The target is a DUF1508 domain-containing protein from Gammaproteobacteria.

Target sequence: MPMLEPWSDHEQPDGSIEVKREGELRFTLTWVQAYGQWELRRNGESEVIERDQYRNDLFSAIQSGRIK

Starting antibody Fv, with VH and VL each numbered sequentially: VH: EVQLVESGGGLVQPGGSLRLSCAASGFPISEETINWVRQAPGKGLEWVSWISWDEDNTYYADSVKGRFTISRDNAKNSLSLQMNSLRDEDTAVYYCARWRYSRLKGGMDVWGQGTTVTVSS VL: DIQMTQSPSSVSASVGDRVTITCRASQGISKFLAWYQQKPGKAPKFLIYATSKLDSGVPSRFSGSGSGTDFTLTISSLQPEDFATYYCLQYKELPATFGGGTKVEIK

Backbone model:
Amino acid sequence: MPMLEPWSDHEQPDGSIEVKREGELRFTLTWVQAYGQWELRRNGESEVIERDQYRNDLFSAIQSGRIK
Amino acid sequence: EVQLVESGGGLVQPGGSLRLSCAASGFPISEETINWVRQAPGKGLEWVSWISWDEDNTYYADSVKGRFTISRDNAKNSLSLQMNSLRDEDTAVYYCARWRYSRLKGGMDVWGQGTTVTVSS
Amino acid sequence: DIQMTQSPSSVSASVGDRVTITCRASQGISKFLAWYQQKPGKAPKFLIYATSKLDSGVPSRFSGSGSGTDFTLTISSLQPEDFATYYCLQYKELPATFGGGTKVEIK
Repeated sequence: MPMLEPWSDHEQPDGSIEVKREGELRFTLTWVQAYGQWELRRNGESEVIERDQYRNDLFSAIQSGRIK
Repeated sequence: EVQLVESGGGLVQPGGSLRLSCAASGFPISEETINWVRQAPGKGLEWVSWISWDEDNTYYADSVKGRFTISRDNAKNSLSLQMNSLRDEDTAVYYCARWRYSRLKGGMDVWGQGTTVTVSS
Repeated sequence: DIQMTQSPSSVSASVGDRVTITCRASQGISKFLAWYQQKPGKAPKFLIYATSKLDSGVPSRFSGSGSGTDFTLTISSLQPEDFATYYCLQYKELPATFGGGTKVEIK
């Protein structure tokens, strides 16, 4: 059966957020203090694929499938 | 209705100082990222300065670094651009603009009408 | 700093024409490019963010494309109210930088 909420976010000691799907790391969020923005990357990739002031905008977009 | 209004422009001699203000209505400016963008007569747009919504981090274009200071005035729901050691090339219309990066949209979405600074002997 | 080279500097066109404006970045900016429209005596108006996303209320005749270093703004059928100067803006990193502008004039 599919999980009711397969996505989870996990704050790390350095302040970054790991976003996992069913326990598998899929994205990271890094706060850039200079810009006041979160930067979203796919796990293992250096390219910033999205930005937002609010991490919940990014997490909600992942949950809804707007960001893959 | 959200609005930004610049003021404080005028005529000043080289080496002089001016203080521009950017007043907000319809939203609390103290929690927004605000840019200054200028446009010299007959020329294009040049980004000047930024103060971030979180912890008031500031950035400046190299052309103004060390001479201009951006700061907030929360009592007046406004912010300021202090301009010192002015040069002829600082002559421009100065706009303030709100930068929003929310709901996956990033851009300068609210602009003032501009205030004119003329630096001449 | 990232430099934006915008071309052409001006274009003369008739109502109904397809107009294409380009920007080239001196280094990769991913999709972090915006377009602004400015009419004489007015502040710039926000048109497009993230290369291709239209701001609310922007007519569908405007479109943006590109990636990396090469970007375009297209007006599919020029209207009289589209006379303006158009600027691209990279916002991948500070300082944010504008292109030099493209003035669109009616014949």

Every structure and every effect on binding described here is computed rather than measured.

What does VL F32N do to a CDR-L1 phenylalanine that rests against target V48 and R51? The mutant is predicted to bind worse than the start, which remains the running best. It yields no reliable pose, so its contacts are unknown, but a small polar amide probably cannot replace a phenyl ring against valine and the long arginine side chain.

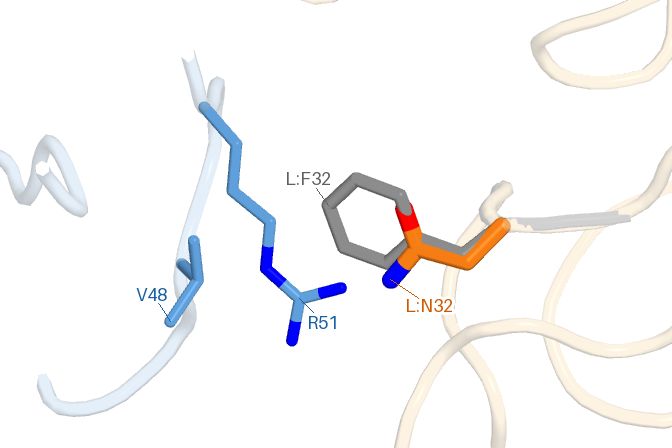
VL F32N is laid onto the earlier pose, with the old side chain in gray, the new one in orange, and target V48 and R51 in blue. Only one of the repeated predictions is pictured each time, with dashes for its possible hydrogen bonds; the text goes by what most predictions agree on, which may be fewer bonds.

In CDR-H2, VH W50 packs against target Y35, so what follows from VH W50V? Computed binding goes up, and this mutant becomes the running best. The valine still touches target Y35, which now also packs against VH T33 and forms hydrogen bonds with VH N35 and, through its backbone, VH W53. Hydrogen bonds from VH D54 and N57 to target Q33 disappear, as does the packing of VH Y101 on target Q37. The smaller residue may let the target's tyrosine settle among more neighbors.

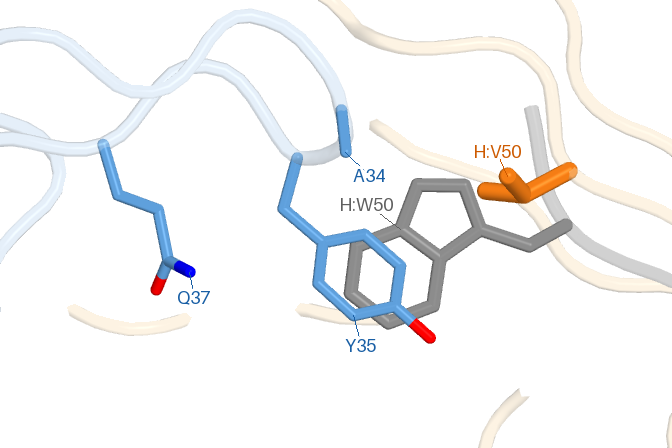
VH W50V is shown with target A34, Y35 and Q37.

How about VH R103G, where the CDR-H3 arginine uses its backbone to hydrogen-bond with target D52 and D57? Predicted affinity decreases sharply, and the arginine stays. No dependable pose emerges. Glycine could in principle make the same backbone bonds, so the cost may come from a floppier loop or from losing a positive charge near these aspartates.

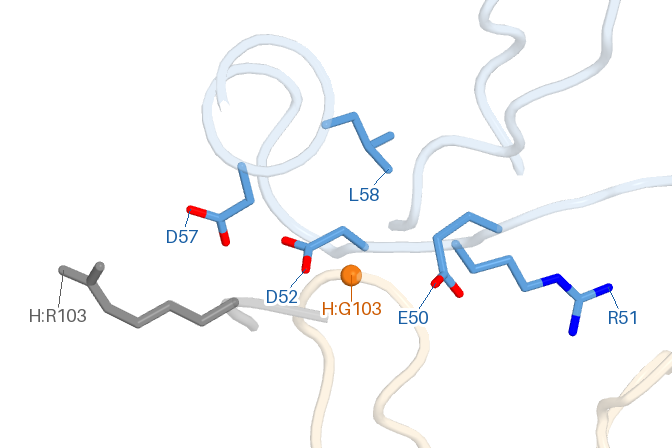
VH R103G is overlaid on the earlier pose near target D52, D57 and L58.

What happens when VH S52T and VH Y101M come together? The CDR-H2 serine only grazes target Q33, Y35 and G36, while the CDR-H3 tyrosine hydrogen-bonds through its backbone to target Q53. The pair comes out ahead in the prediction, and both mutations enter the running best.

VH T52 just brushes target A34. VH M101 keeps the backbone pairing with target Q53, packs against target Y35, Q37 and Q53, and adds a backbone hydrogen bond to target Q37. Elsewhere, VH L104 reaches target L58, while VH N35 and W53 lose their hydrogen bonds to target Y35. Flexible methionine may follow this surface better than a rigid ring, though this mutant alone cannot divide the credit.

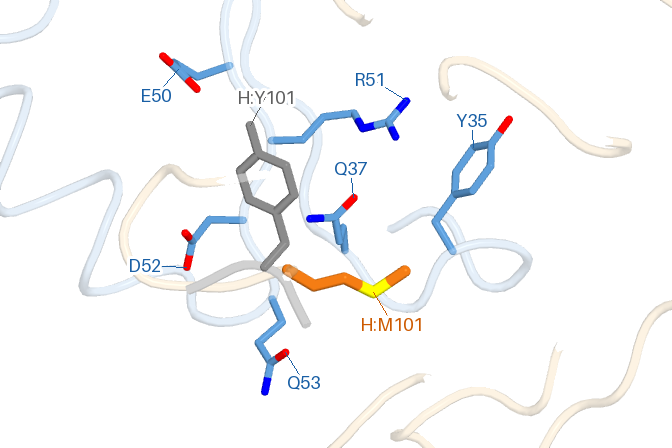
VH Y101M is shown among target Y35, Q37, R51 and Q53.

What if two leucines change, through VH L104V and VL L94F? The first, in CDR-H3, lies against target D52, D57 and L58, with a backbone hydrogen bond to that D52. The second, in CDR-L3, touches target Y35 and bonds to it through the backbone. The predicted effect is strongly negative, and neither mutation is kept. The mutant cannot be placed with confidence. Valine's shorter reach or phenylalanine's bulk could be responsible, or both.

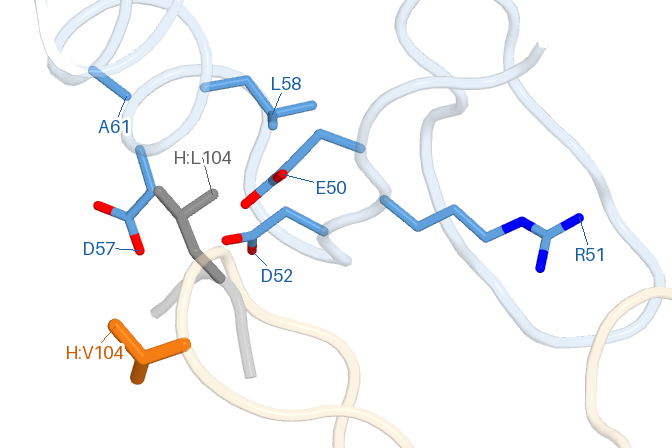
VH L104V is shown with target E50, D52, D57 and L58.

And VH L104D alone, which puts a carboxylate where leucine meets target D52, D57 and L58? This mutant comes out far behind the running best in the prediction and is set aside. There is no trustworthy pose to inspect, but the likely costs are lost nonpolar packing and repulsion from the target's aspartates.

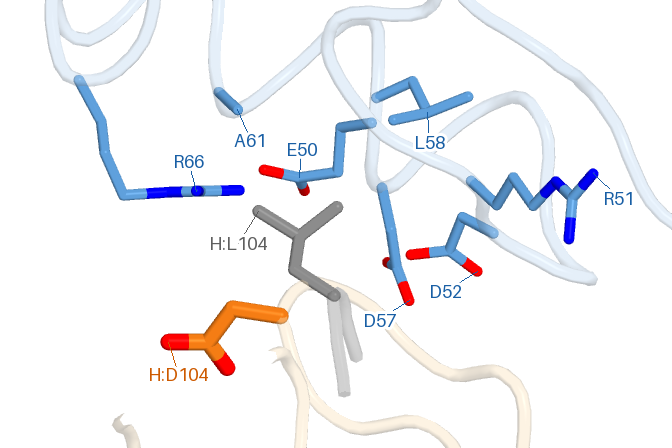
VH L104D appears beside target E50, D52, D57 and L58.

Back in CDR-H2, what does VH D54F do where an aspartate leans on target W31? Predicted affinity increases, and the mutation joins the running best. The phenylalanine covers target W31, Q33 and G36. Nearby, VH N57 regains its hydrogen bond to the backbone of target Q33 and VH Y59 gains one to the backbone of target A34, although VH W99 loses contact with target Y35. A nonpolar ring is plausibly a better partner for tryptophan than a charge that is costly to remove from water.

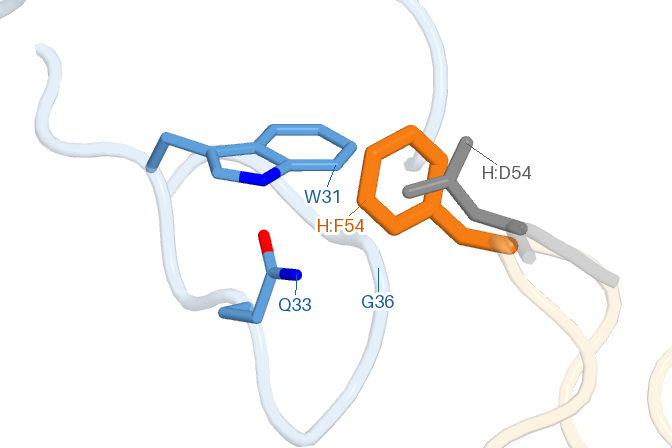
VH D54F is shown with target W31, Q33 and G36.

VL Y91, in CDR-L3, hydrogen-bonds to target R51 through its backbone, so how does VL Y91F fare? Computed binding goes down steeply, and the tyrosine is retained. The backbone bond survives, VH M101 gains a backbone hydrogen bond to target Q53, and VL L94 picks up target A34. However, VH F54 loses target Q33 and G36, and VH N57 loses its bond to target Q33. The local contacts do not explain so large a drop; perhaps the hydroxyl helps position the antibody's loops.

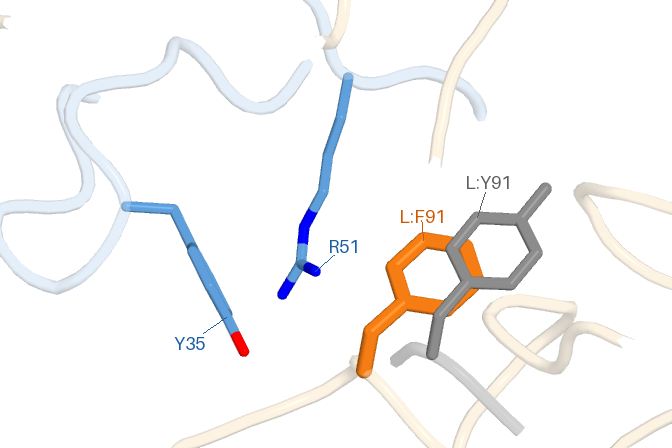
VL Y91F is drawn alongside target Y35 and R51.

What should we expect of VH K105N, at a CDR-H3 lysine that only skims target D52? The mutant is predicted to bind worse, leaving the running best unchanged. Yet the asparagine hydrogen-bonds to target Q37, and both packs against target R51 and pairs with its backbone. Other gains include a salt bridge from VL K53 to target E50. In exchange, VH N57 loses its bond to target Q33, and VH Y59 and L104 stop packing on target A34 and D52, respectively. New contacts at one position may not repay the disturbance at others.

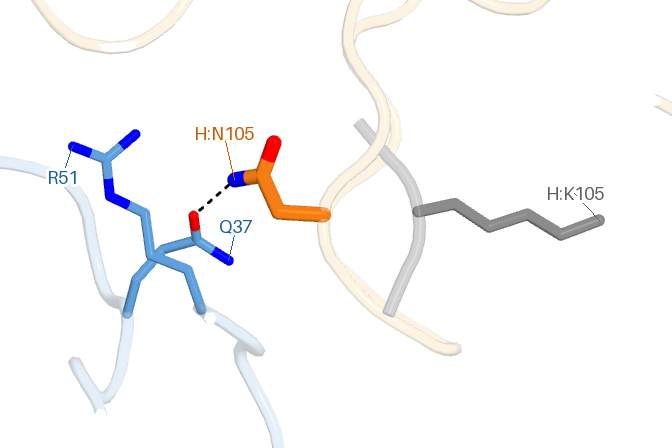
VH K105N is shown next to target Q37 and R51.

How does VL F32L fare, with another hydrophobic side chain replacing the ring that lies on target V48 and R51? Predicted affinity decreases greatly, so phenylalanine stays. No convincing pose is found. Nonpolar character alone seems insufficient, possibly because branched leucine lacks the ring's broad, flat face.

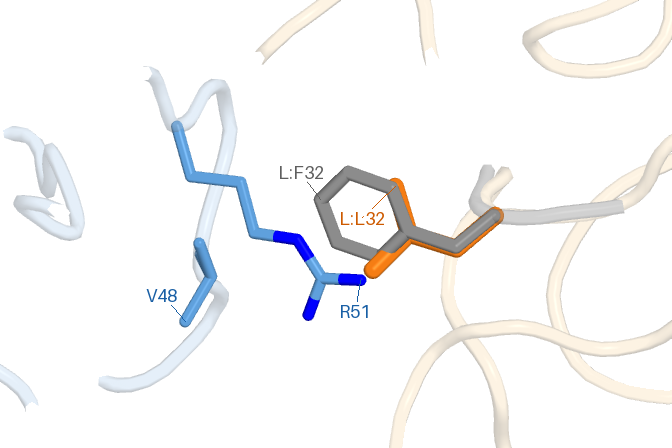
VL F32L is placed on the earlier pose beside target V48 and R51.

What about VL F32S, at that same contact with target V48 and R51? The mutant falls far behind the running best in the prediction and is dropped. Its binding geometry is unresolved, but serine is probably too small and polar to cover the patch.

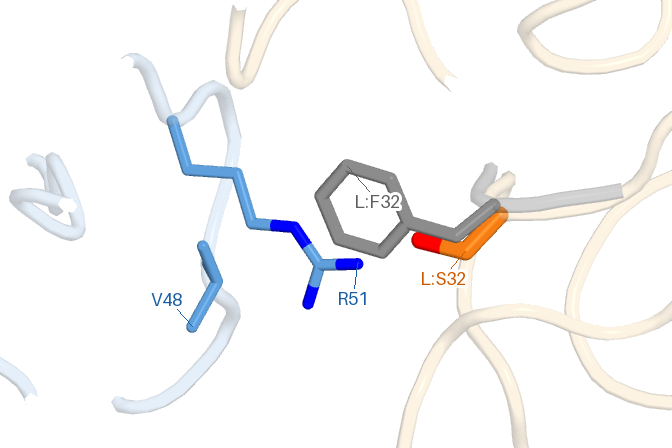
VL F32S is superimposed on the earlier pose with target V48 and R51.

Suppose the ring against target V48 and R51 gains a hydroxyl: what does VL F32Y give? The predicted effect is again strongly negative, and the running best keeps phenylalanine. Without a reliable pose the cause is uncertain, but the hydroxyl may crowd its neighbors or be buried without a partner. Taken together, the mutations here suggest a close fit to an unsubstituted phenyl ring.

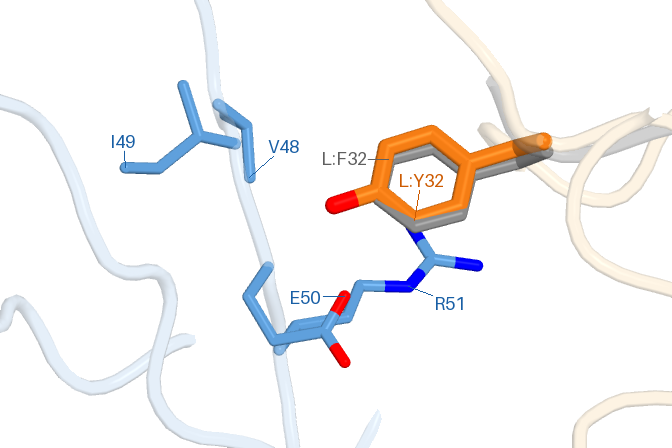
VL F32Y is laid onto the earlier pose near target V48, I49, E50 and R51.

What comes of VH M101N, given that the methionine packs against target Q37 and Q53 and bonds to both through its backbone? Computed binding goes down, and the mutation is not carried forward. Asparagine keeps the packing and backbone pairing with target Q53 but loses its contacts with target Q37. A short polar side chain seems less able to span the two glutamines.

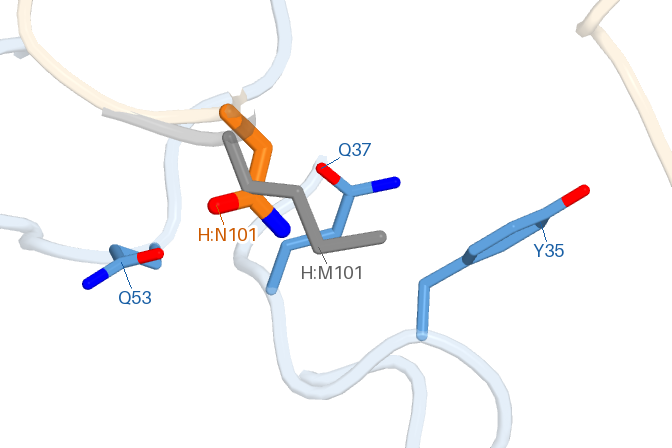
VH M101N is shown with target Y35, Q37 and Q53.

How does VH L104V behave on its own? In the running best, this leucine touches target E50, D52, D57 and L58, and its backbone bonds to target D52. The mutant is predicted to bind much worse and is discarded, with no credible pose. Valine is therefore enough to cause a large predicted loss in this background, while the effect of VL L94F remains unknown. Being shorter and branched next to the backbone, it may fall short of the patch or distort the loop.

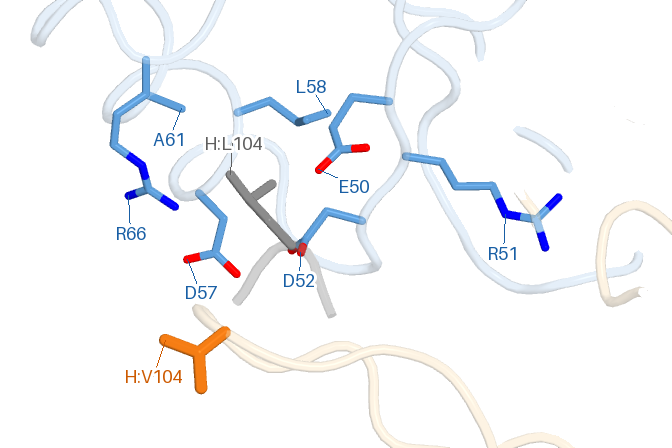
VH L104V is overlaid on the earlier pose among target E50, D52, D57 and L58.

What if VH M101Y restores the starting residue where methionine now spans target Q37 and Q53? The mutant comes out behind in the prediction, so methionine stays. Tyrosine packs against target R51 and bonds through its backbone to target Q53, but does not engage target Q37. VL L94 gains a backbone hydrogen bond to target Y35, while VH L104 loses its packing on target D57. Since VH T52 is present in both designs, the comparison supports a contribution from methionine itself, probably through its fit across the glutamines.

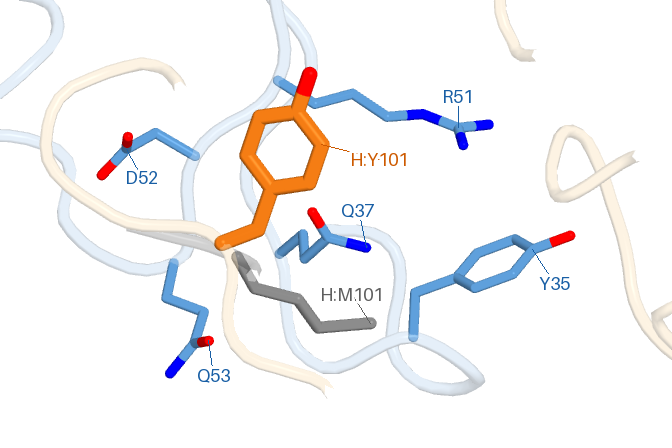
VH M101Y appears with target Q37, R51 and Q53.

What is the effect of VH W53L, where the CDR-H2 tryptophan lies against target W31, G36 and Q53 and hydrogen-bonds to the backbone of that G36? Predicted affinity decreases by a wide margin, and tryptophan is kept. The mutant has no well-defined pose. Leucine offers neither the broad indole surface nor its hydrogen-bond donor, and either loss could matter.

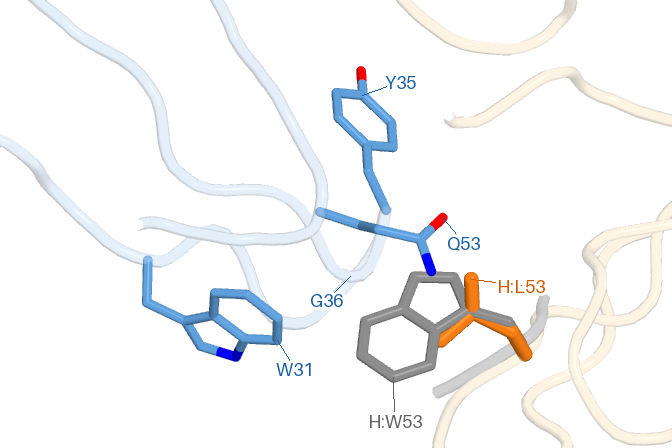
VH W53L is placed on the earlier pose beside target W31, Y35, G36 and Q53.

The best design overall carries VH W50V, S52T, D54F and Y101M, with VL unchanged. It is predicted to bind far better than the start, and its modelled interface is moderately confident.

Final sequence: VH: EVQLVESGGGLVQPGGSLRLSCAASGFPISEETINWVRQAPGKGLEWVSVITWFEDNTYYADSVKGRFTISRDNAKNSLSLQMNSLRDEDTAVYYCARWRMSRLKGGMDVWGQGTTVTVSS VL: DIQMTQSPSSVSASVGDRVTITCRASQGISKFLAWYQQKPGKAPKFLIYATSKLDSGVPSRFSGSGSGTDFTLTISSLQPEDFATYYCLQYKELPATFGGGTKVEIK

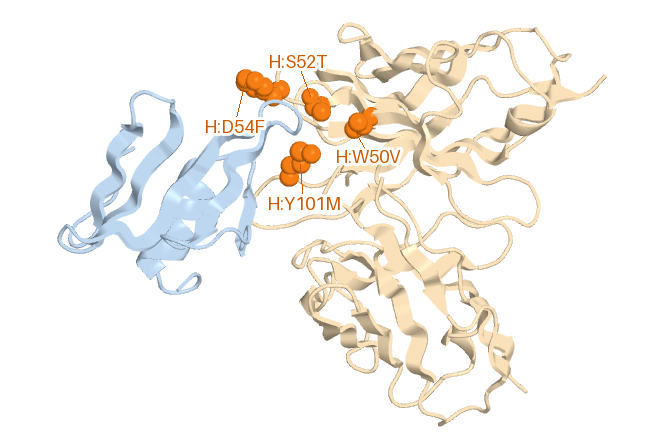
The whole final complex is shown with the target in pale blue, the binder in pale orange, and the side chains that differ from the start as orange spheres.

So what does this target want from a binder? Around target W31 to G36, the predictions favor aromatic cover from VH W53 and F54, with the smaller valine at VH 50 and hydrogen bonds from VH E55, N57 and Y59. Across target Q37 and Q53, they favor long, flexible methionine at VH 101 over tyrosine or asparagine. At the acidic patch of target E50, D52 and D57, they favor backbone hydrogen bonds from VH R103 and L104, with that leucine reaching target L58 and VL K31 supplying a salt bridge to target E50. Target V48 and R51 are best served by phenylalanine at VL 32, while the backbones of VL Y91 and K92 bond to the same arginine. The separate value of VH T52 is untested.

The predictions argue against shrinking VH W53, shortening or charging VH L104, putting glycine at VH 103 or asparagine at VH 105, and replacing VL F32. Even a hydroxyl calls for care: computed binding goes down sharply when one is added at VL 32 or removed at VL 91.